# Side-chain replacements in a minibinder against RelE

The target was the addiction module toxin RelE.

Target sequence: MVTEWSIETYETSGGSKPVDEFIQKQQPKTIAKIIHHNILLRQYGNRLGMPHAKNLGSGLFELRIRGKEEIRIFYCFKQKTVFLLHAFKKQTRKTPQRELEVALKRIEELLT

Starting binder: QSAIEKLLELFRIVFSGKGSASDYADRKRLVREYVARLAGEEFSGSSSFYAKYYGKLAEGLLEMLDDREEEAQ

Binding was never measured, and every structure and outcome here is a computed prediction.

Trial 1. F15M/Y53K made the modelled interaction much weaker. In the starting binder, Phe15 of helix 1 lay against target His36, and Tyr53 of helix 3 covered target Ile23, Gln24, Ile31 and Ile35. A charged lysine probably suited that largely nonpolar patch poorly, but the variant could not be placed reliably enough to read its contacts. The starting sequence remained the working design.

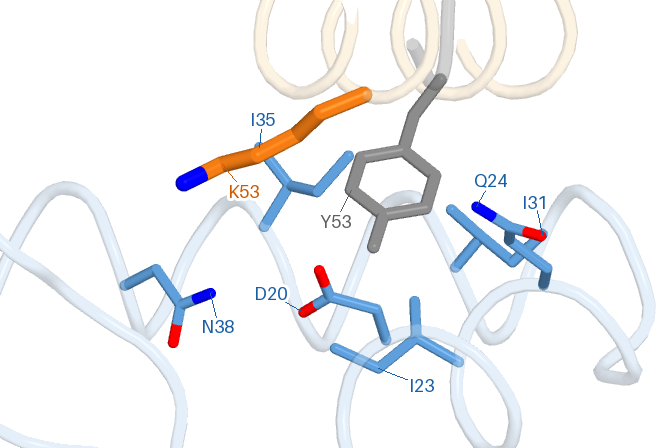
Y53K near target Ile23, Gln24, Ile31 and Ile35, with the old side chain gray, the new one orange and target residues blue. Only one of the repeated predictions is pictured each time, with dashes for its possible hydrogen bonds; some don't hold up in repeat predictions, and the text doesn't count them.

Trial 2. L10A/Y50F was favored by the calculation and became the working design. Binder position 10 made no lasting contact before or after. Phe50, in helix 3, kept the tyrosine's packing against target Ile35, Ile39 and Arg42 and also reached Ile7 and Asn38. Removing the hydroxyl may have let the ring settle among the isoleucines, although neither replacement was tested alone.

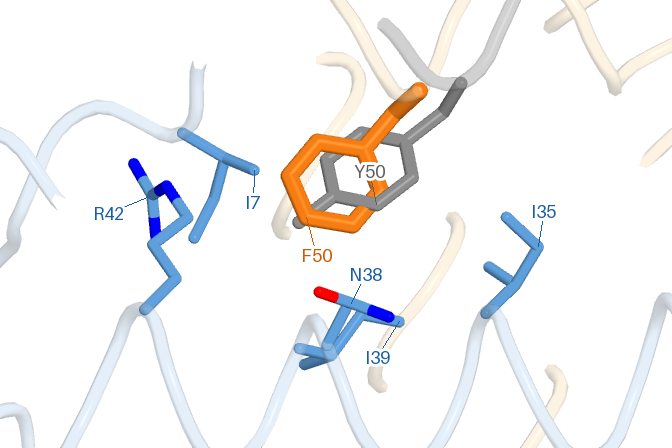
Y50F with target Ile7, Ile35, Asn38, Ile39 and Arg42.

Trial 3. K56R/E59Q left the predicted interaction essentially unchanged and was not kept. Like the lysine, binder Arg56 hydrogen-bonded to the backbone of target Gln24 and lay against Ile31, while binder Gln59 rested on target Pro28 as the glutamate had. These conservative replacements in helix 3 apparently did the same jobs.

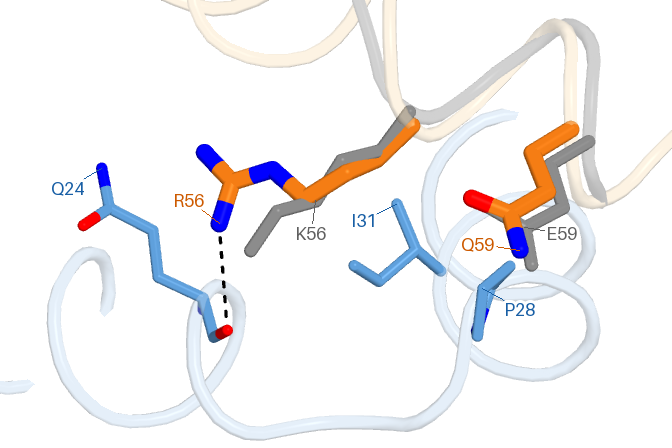
K56R/E59Q with target Gln24, Pro28 and Ile31.

Trial 4. With K52T/L57M, the modelled interaction got weaker. Binder Lys52, in helix 3, had formed a salt bridge with target Asp20, whereas the short, neutral threonine only grazed Gln24. Binder Met57 preserved the leucine's packing on target Ala32 and Ile35. The lost charge pair was thus the likelier cause, despite a new hydrogen bond from binder Tyr53 to Asp20.

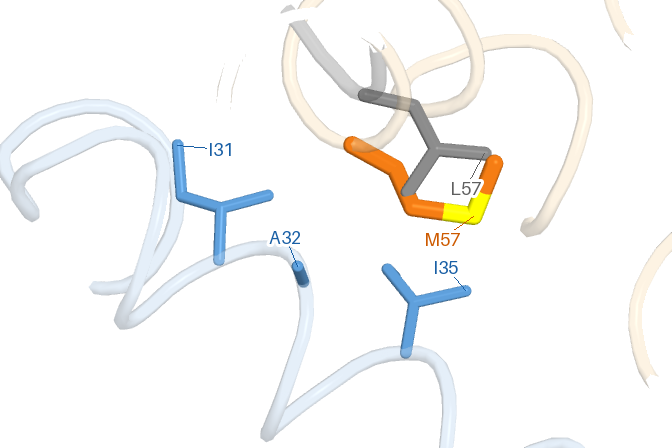
L57M with target Ile31, Ala32 and Ile35.

Trial 5. F11H/Y53W was disfavored. In binder helix 1, His11 hydrogen-bonded to target His36 but gave up the phenylalanine's packing on Ala32 and Ile35. Binder Trp53 reached target Asp20 and lost Ile31, and binder Ile4 and Leu7 also came away from the target. The new polar contact seemingly did not compensate for these shifts.

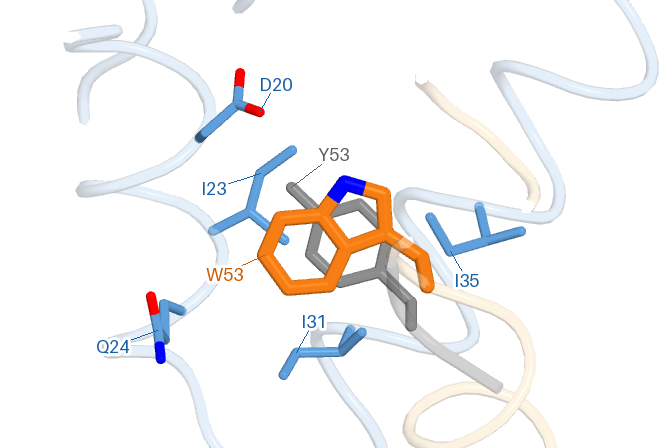
Y53W with target Asp20, Ile23, Gln24, Ile31 and Ile35.

Trial 6. For L8I/F15Y/K52R/Y53Q, predicted binding weakened sharply. Binder Ile8 and Tyr15 retained their contacts with target Ile39 and His36, respectively, and binder Arg52 kept the Asp20 salt bridge while adding a hydrogen bond to target Thr9. Binder Gln53, however, no longer covered target Gln24 or Ile31. Losing the ring there was a plausible cause, though not an isolated one.

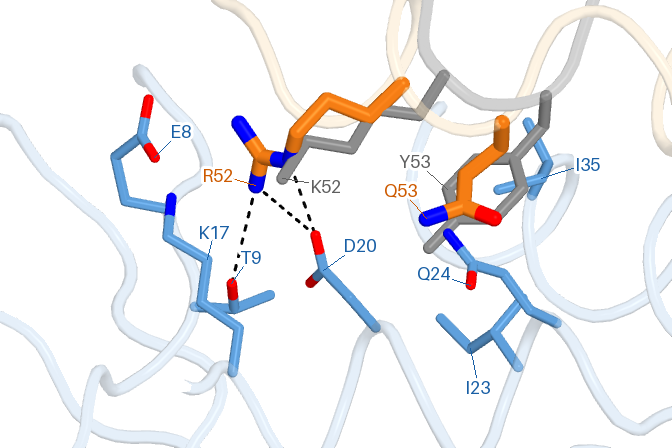
Y53Q/K52R with target Thr9, Asp20, Ile23, Gln24 and Ile35.

Trial 7. S46D/E59Q strengthened the modelled interaction and was carried forward. Binder position 46, in a loop, had no persistent contact as either residue, and binder Gln59 stayed on target Pro28. Binder Tyr53 and Lys56 actually lost their packing on target Ile31, so the contacts did not explain the gain.

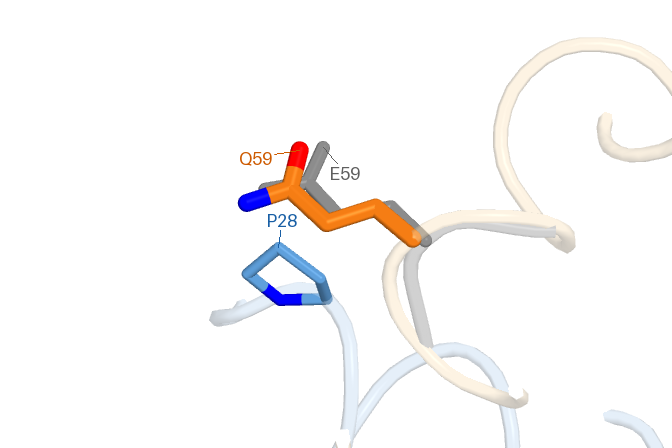
E59Q beside target Pro28.

Trial 8. Y53H/E63Q gave a weaker modelled interaction. Binder His53 retained the tyrosine's contacts with target Ile23, Gln24 and Ile35 and added a hydrogen bond to Asp20. Further along helix 3, binder Gln63 still touched target Lys29, but without a complementary charge. A smaller ring or reduced electrostatic attraction might have mattered in this design, though the contacts showed no clear loss.

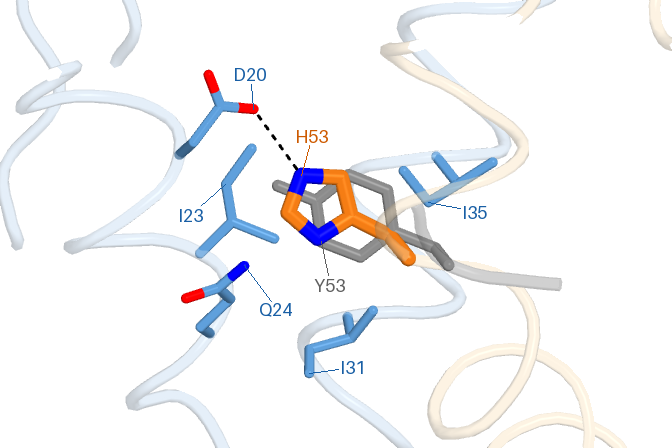
Y53H with target Asp20, Ile23, Gln24, Ile31 and Ile35.

Trial 9. Q59W/L61I was strongly disfavored by the calculation. Binder Trp59 did not maintain the glutamine's contact with target Pro28, and binder Ile61, like the leucine, only brushed target Ala32. In helix 1, binder Ile4 lost target Arg42, while Leu7 and Phe11 lost target Ile39. The bulky ring or the β-branched isoleucine may have altered how the helices sat together.

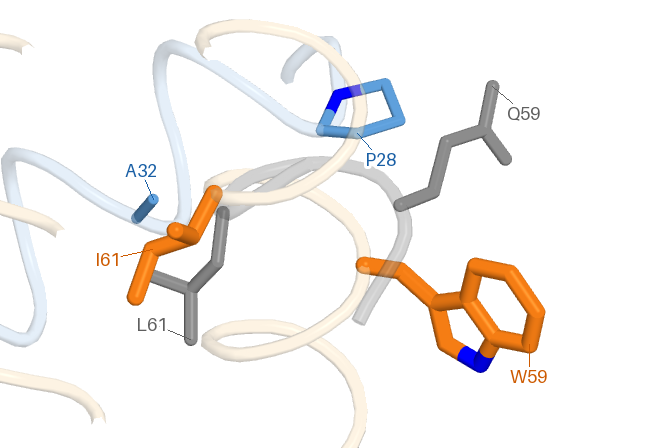
Q59W/L61I with target Pro28 and Ala32.

Trial 10. After K56P/D67V, the modelled interaction was far weaker. Binder Pro56 touched target Ile31 but lacked the lysine's hydrogen bond to Gln24, and binder Val67 could not reproduce the aspartate's salt bridge with target Lys29. Proline also has no backbone NH to donate, so it may have destabilized helix 3.

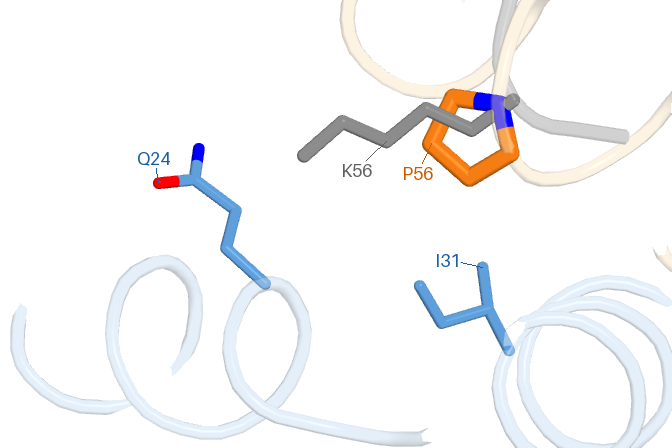
K56P with target Gln24 and Ile31.

Trial 11. F15Q/F49W weakened the predicted interaction. Binder Gln15 made only glancing contact with target His36, where the phenylalanine had packed. In helix 3, Trp49 occupied the same site as Phe49, formed by target Ile7, Thr9, Ile23, Ile35, Asn38 and Leu84, and added a hydrogen bond to Asp20. Binder Leu7 and Phe11 lost target Ile39, suggesting that one or both replacements displaced helix 1.

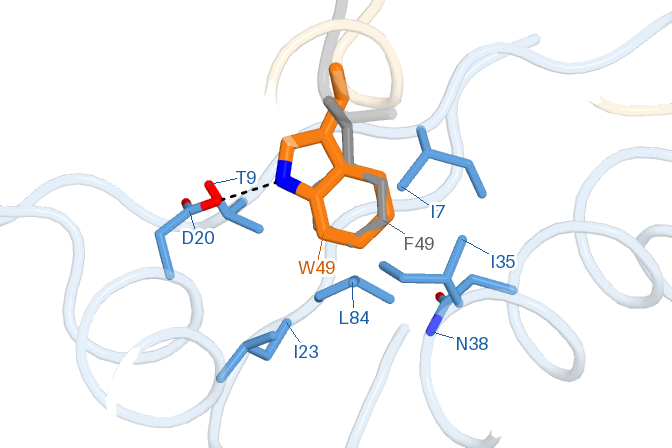
F49W with target Ile7, Thr9, Asp20, Ile23, Ile35, Asn38 and Leu84.

Trial 12. The calculation favored F11A/F43P/K52R/K56R, which became the working design. Binder Ala11 gave up most of the phenylalanine's packing, but binder Phe15 now extended to target Ala32 and Lys33, and binder Glu5 formed a salt bridge with target Arg42. Removing the ring may have allowed helix 1 to reseat. Elsewhere in the binder, Arg52 kept the salt bridge to target Asp20, Arg56 engaged the target's Gln24 backbone and Ile31, and Pro43 lay in a loop without stable contact. No single replacement could be credited.

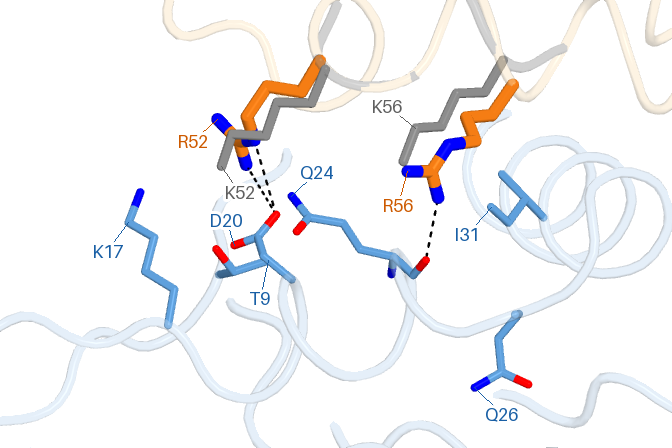
K52R/K56R with target Lys17, Asp20, Gln24 and Ile31.

Trial 13. R52W/E63D produced a much weaker modelled interaction. Binder Trp52 packed against target Gln24 and gave up the salt bridge with Asp20, while binder Asp63 still touched target Lys29. Together with trial 4, this suggested that a positive charge at binder position 52 was useful, even with target Lys17 nearby.

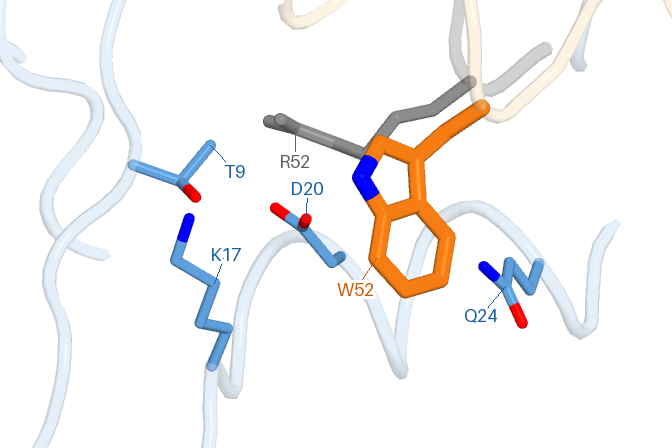
R52W with target Thr9, Lys17, Asp20 and Gln24.

Trial 14. R12T/F15A/Y24P/Y53H was heavily disfavored. Binder Thr12 lost the arginine's faint contact with target His36, and binder Ala15 kept His36 but lost Ala32 and Lys33. Binder His53 preserved the tyrosine's contacts, including the hydrogen bond it now made to target Asp20. Binder position 24 made no lasting contact with RelE, but proline there may have disrupted helix 2 and hence the fold.

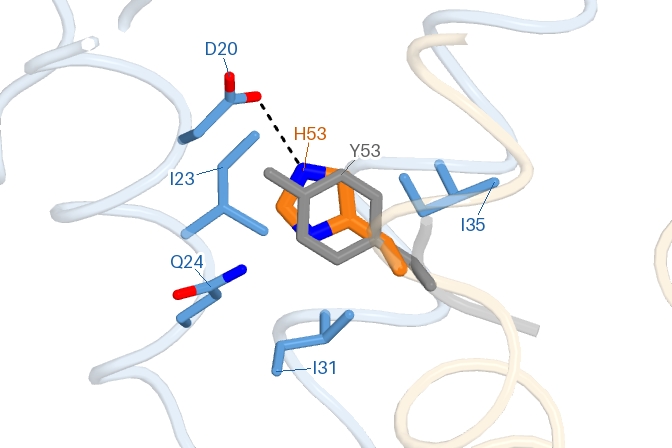
Y53H with target Asp20, Ile23, Gln24, Ile31 and Ile35.

Trial 15. With F15N/R56V, predicted binding became much weaker. Binder Asn15 retained only target His36 of the phenylalanine's partners. Binder Val56 packed against target Pro28 and Ile31 but could not replace the arginine's hydrogen bond to the Gln24 backbone. Like proline in trial 10, valine lacks a side-chain donor and suits helices poorly, and either property could have contributed.

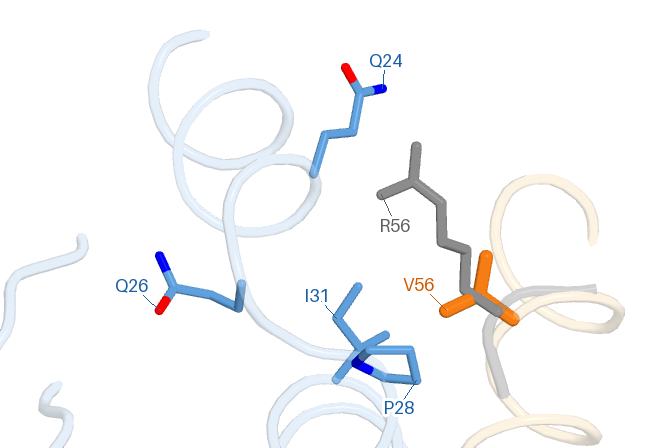
R56V with target Gln24, Pro28 and Ile31.

Trial 16. F15A/Y53H/Q59E/E63Q made no appreciable difference to the modelled interaction and was not adopted. Binder Ala15 and His53 made the same contacts as in trial 14. Binder Glu59 stayed on target Pro28, and binder Gln63 touched Pro28 as well as Lys29. The tolerance of F15A and Y53H here pointed to R12T or Y24P in the earlier decline, unless the other replacements compensated. It also suggested that the cost of Y53H/E63Q in trial 8 depended on the surrounding sequence.

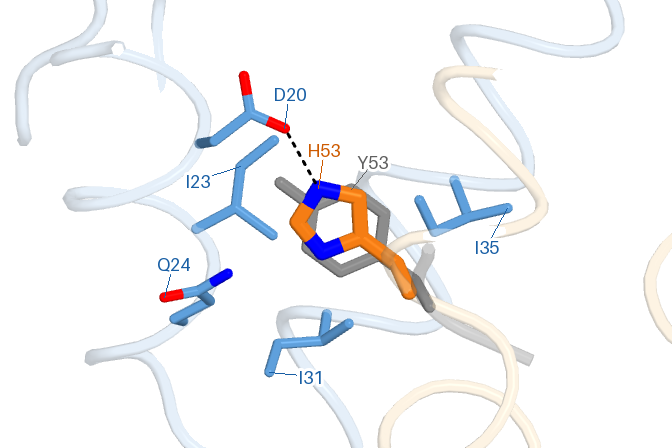
Y53H with target Asp20, Ile23, Gln24, Ile31 and Ile35.

The best design was that of trial 12, which combined L10A/Y50F, S46D/E59Q and F11A/F43P/K52R/K56R. Its interface was modelled with confidence, and the calculation strongly favored it over the starting binder.

Final binder: QSAIEKLLEAARIVFSGKGSASDYADRKRLVREYVARLAGEEPSGDSSFFARYYGRLAQGLLEMLDDREEEAQ

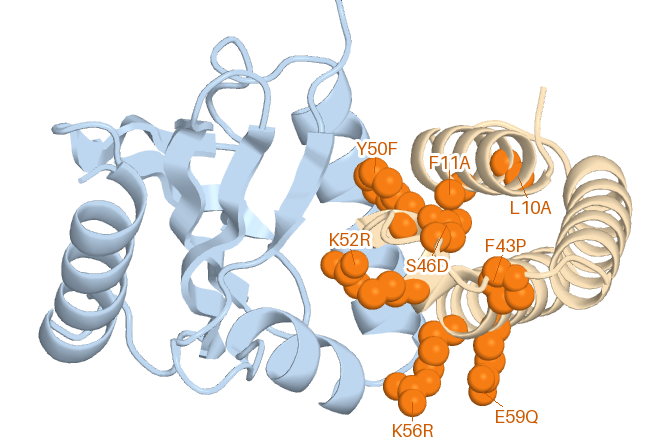
The final complex, with the target pale blue, the binder pale orange and the side chains that differ from the start as orange spheres.

The predictions favored a binder whose helix 3 covered the nonpolar surface around target Ile7, Ile23, Ile35 and Ile39, using phenylalanines at 49 and 50, tyrosine at 53 and leucine at 57. Histidine at 53 was tolerated in one setting, whereas variants with lysine, glutamine or tryptophan there fell back. Around this core, the preferred binder had a positive residue at 52 for target Asp20, a long hydrogen-bond donor at 56 for target Gln24, and aspartate at 67 for target Lys29. Helix 1 contributed Glu5, Leu8 and Phe15, facing target Arg42, Ile39 and His36, and did not need a ring at 11.

Although replacements were always tested in combination, the predictions argued against proline within the binder's helices, loss of the charge at 52, valine at 56, and tryptophan at 49 or 59.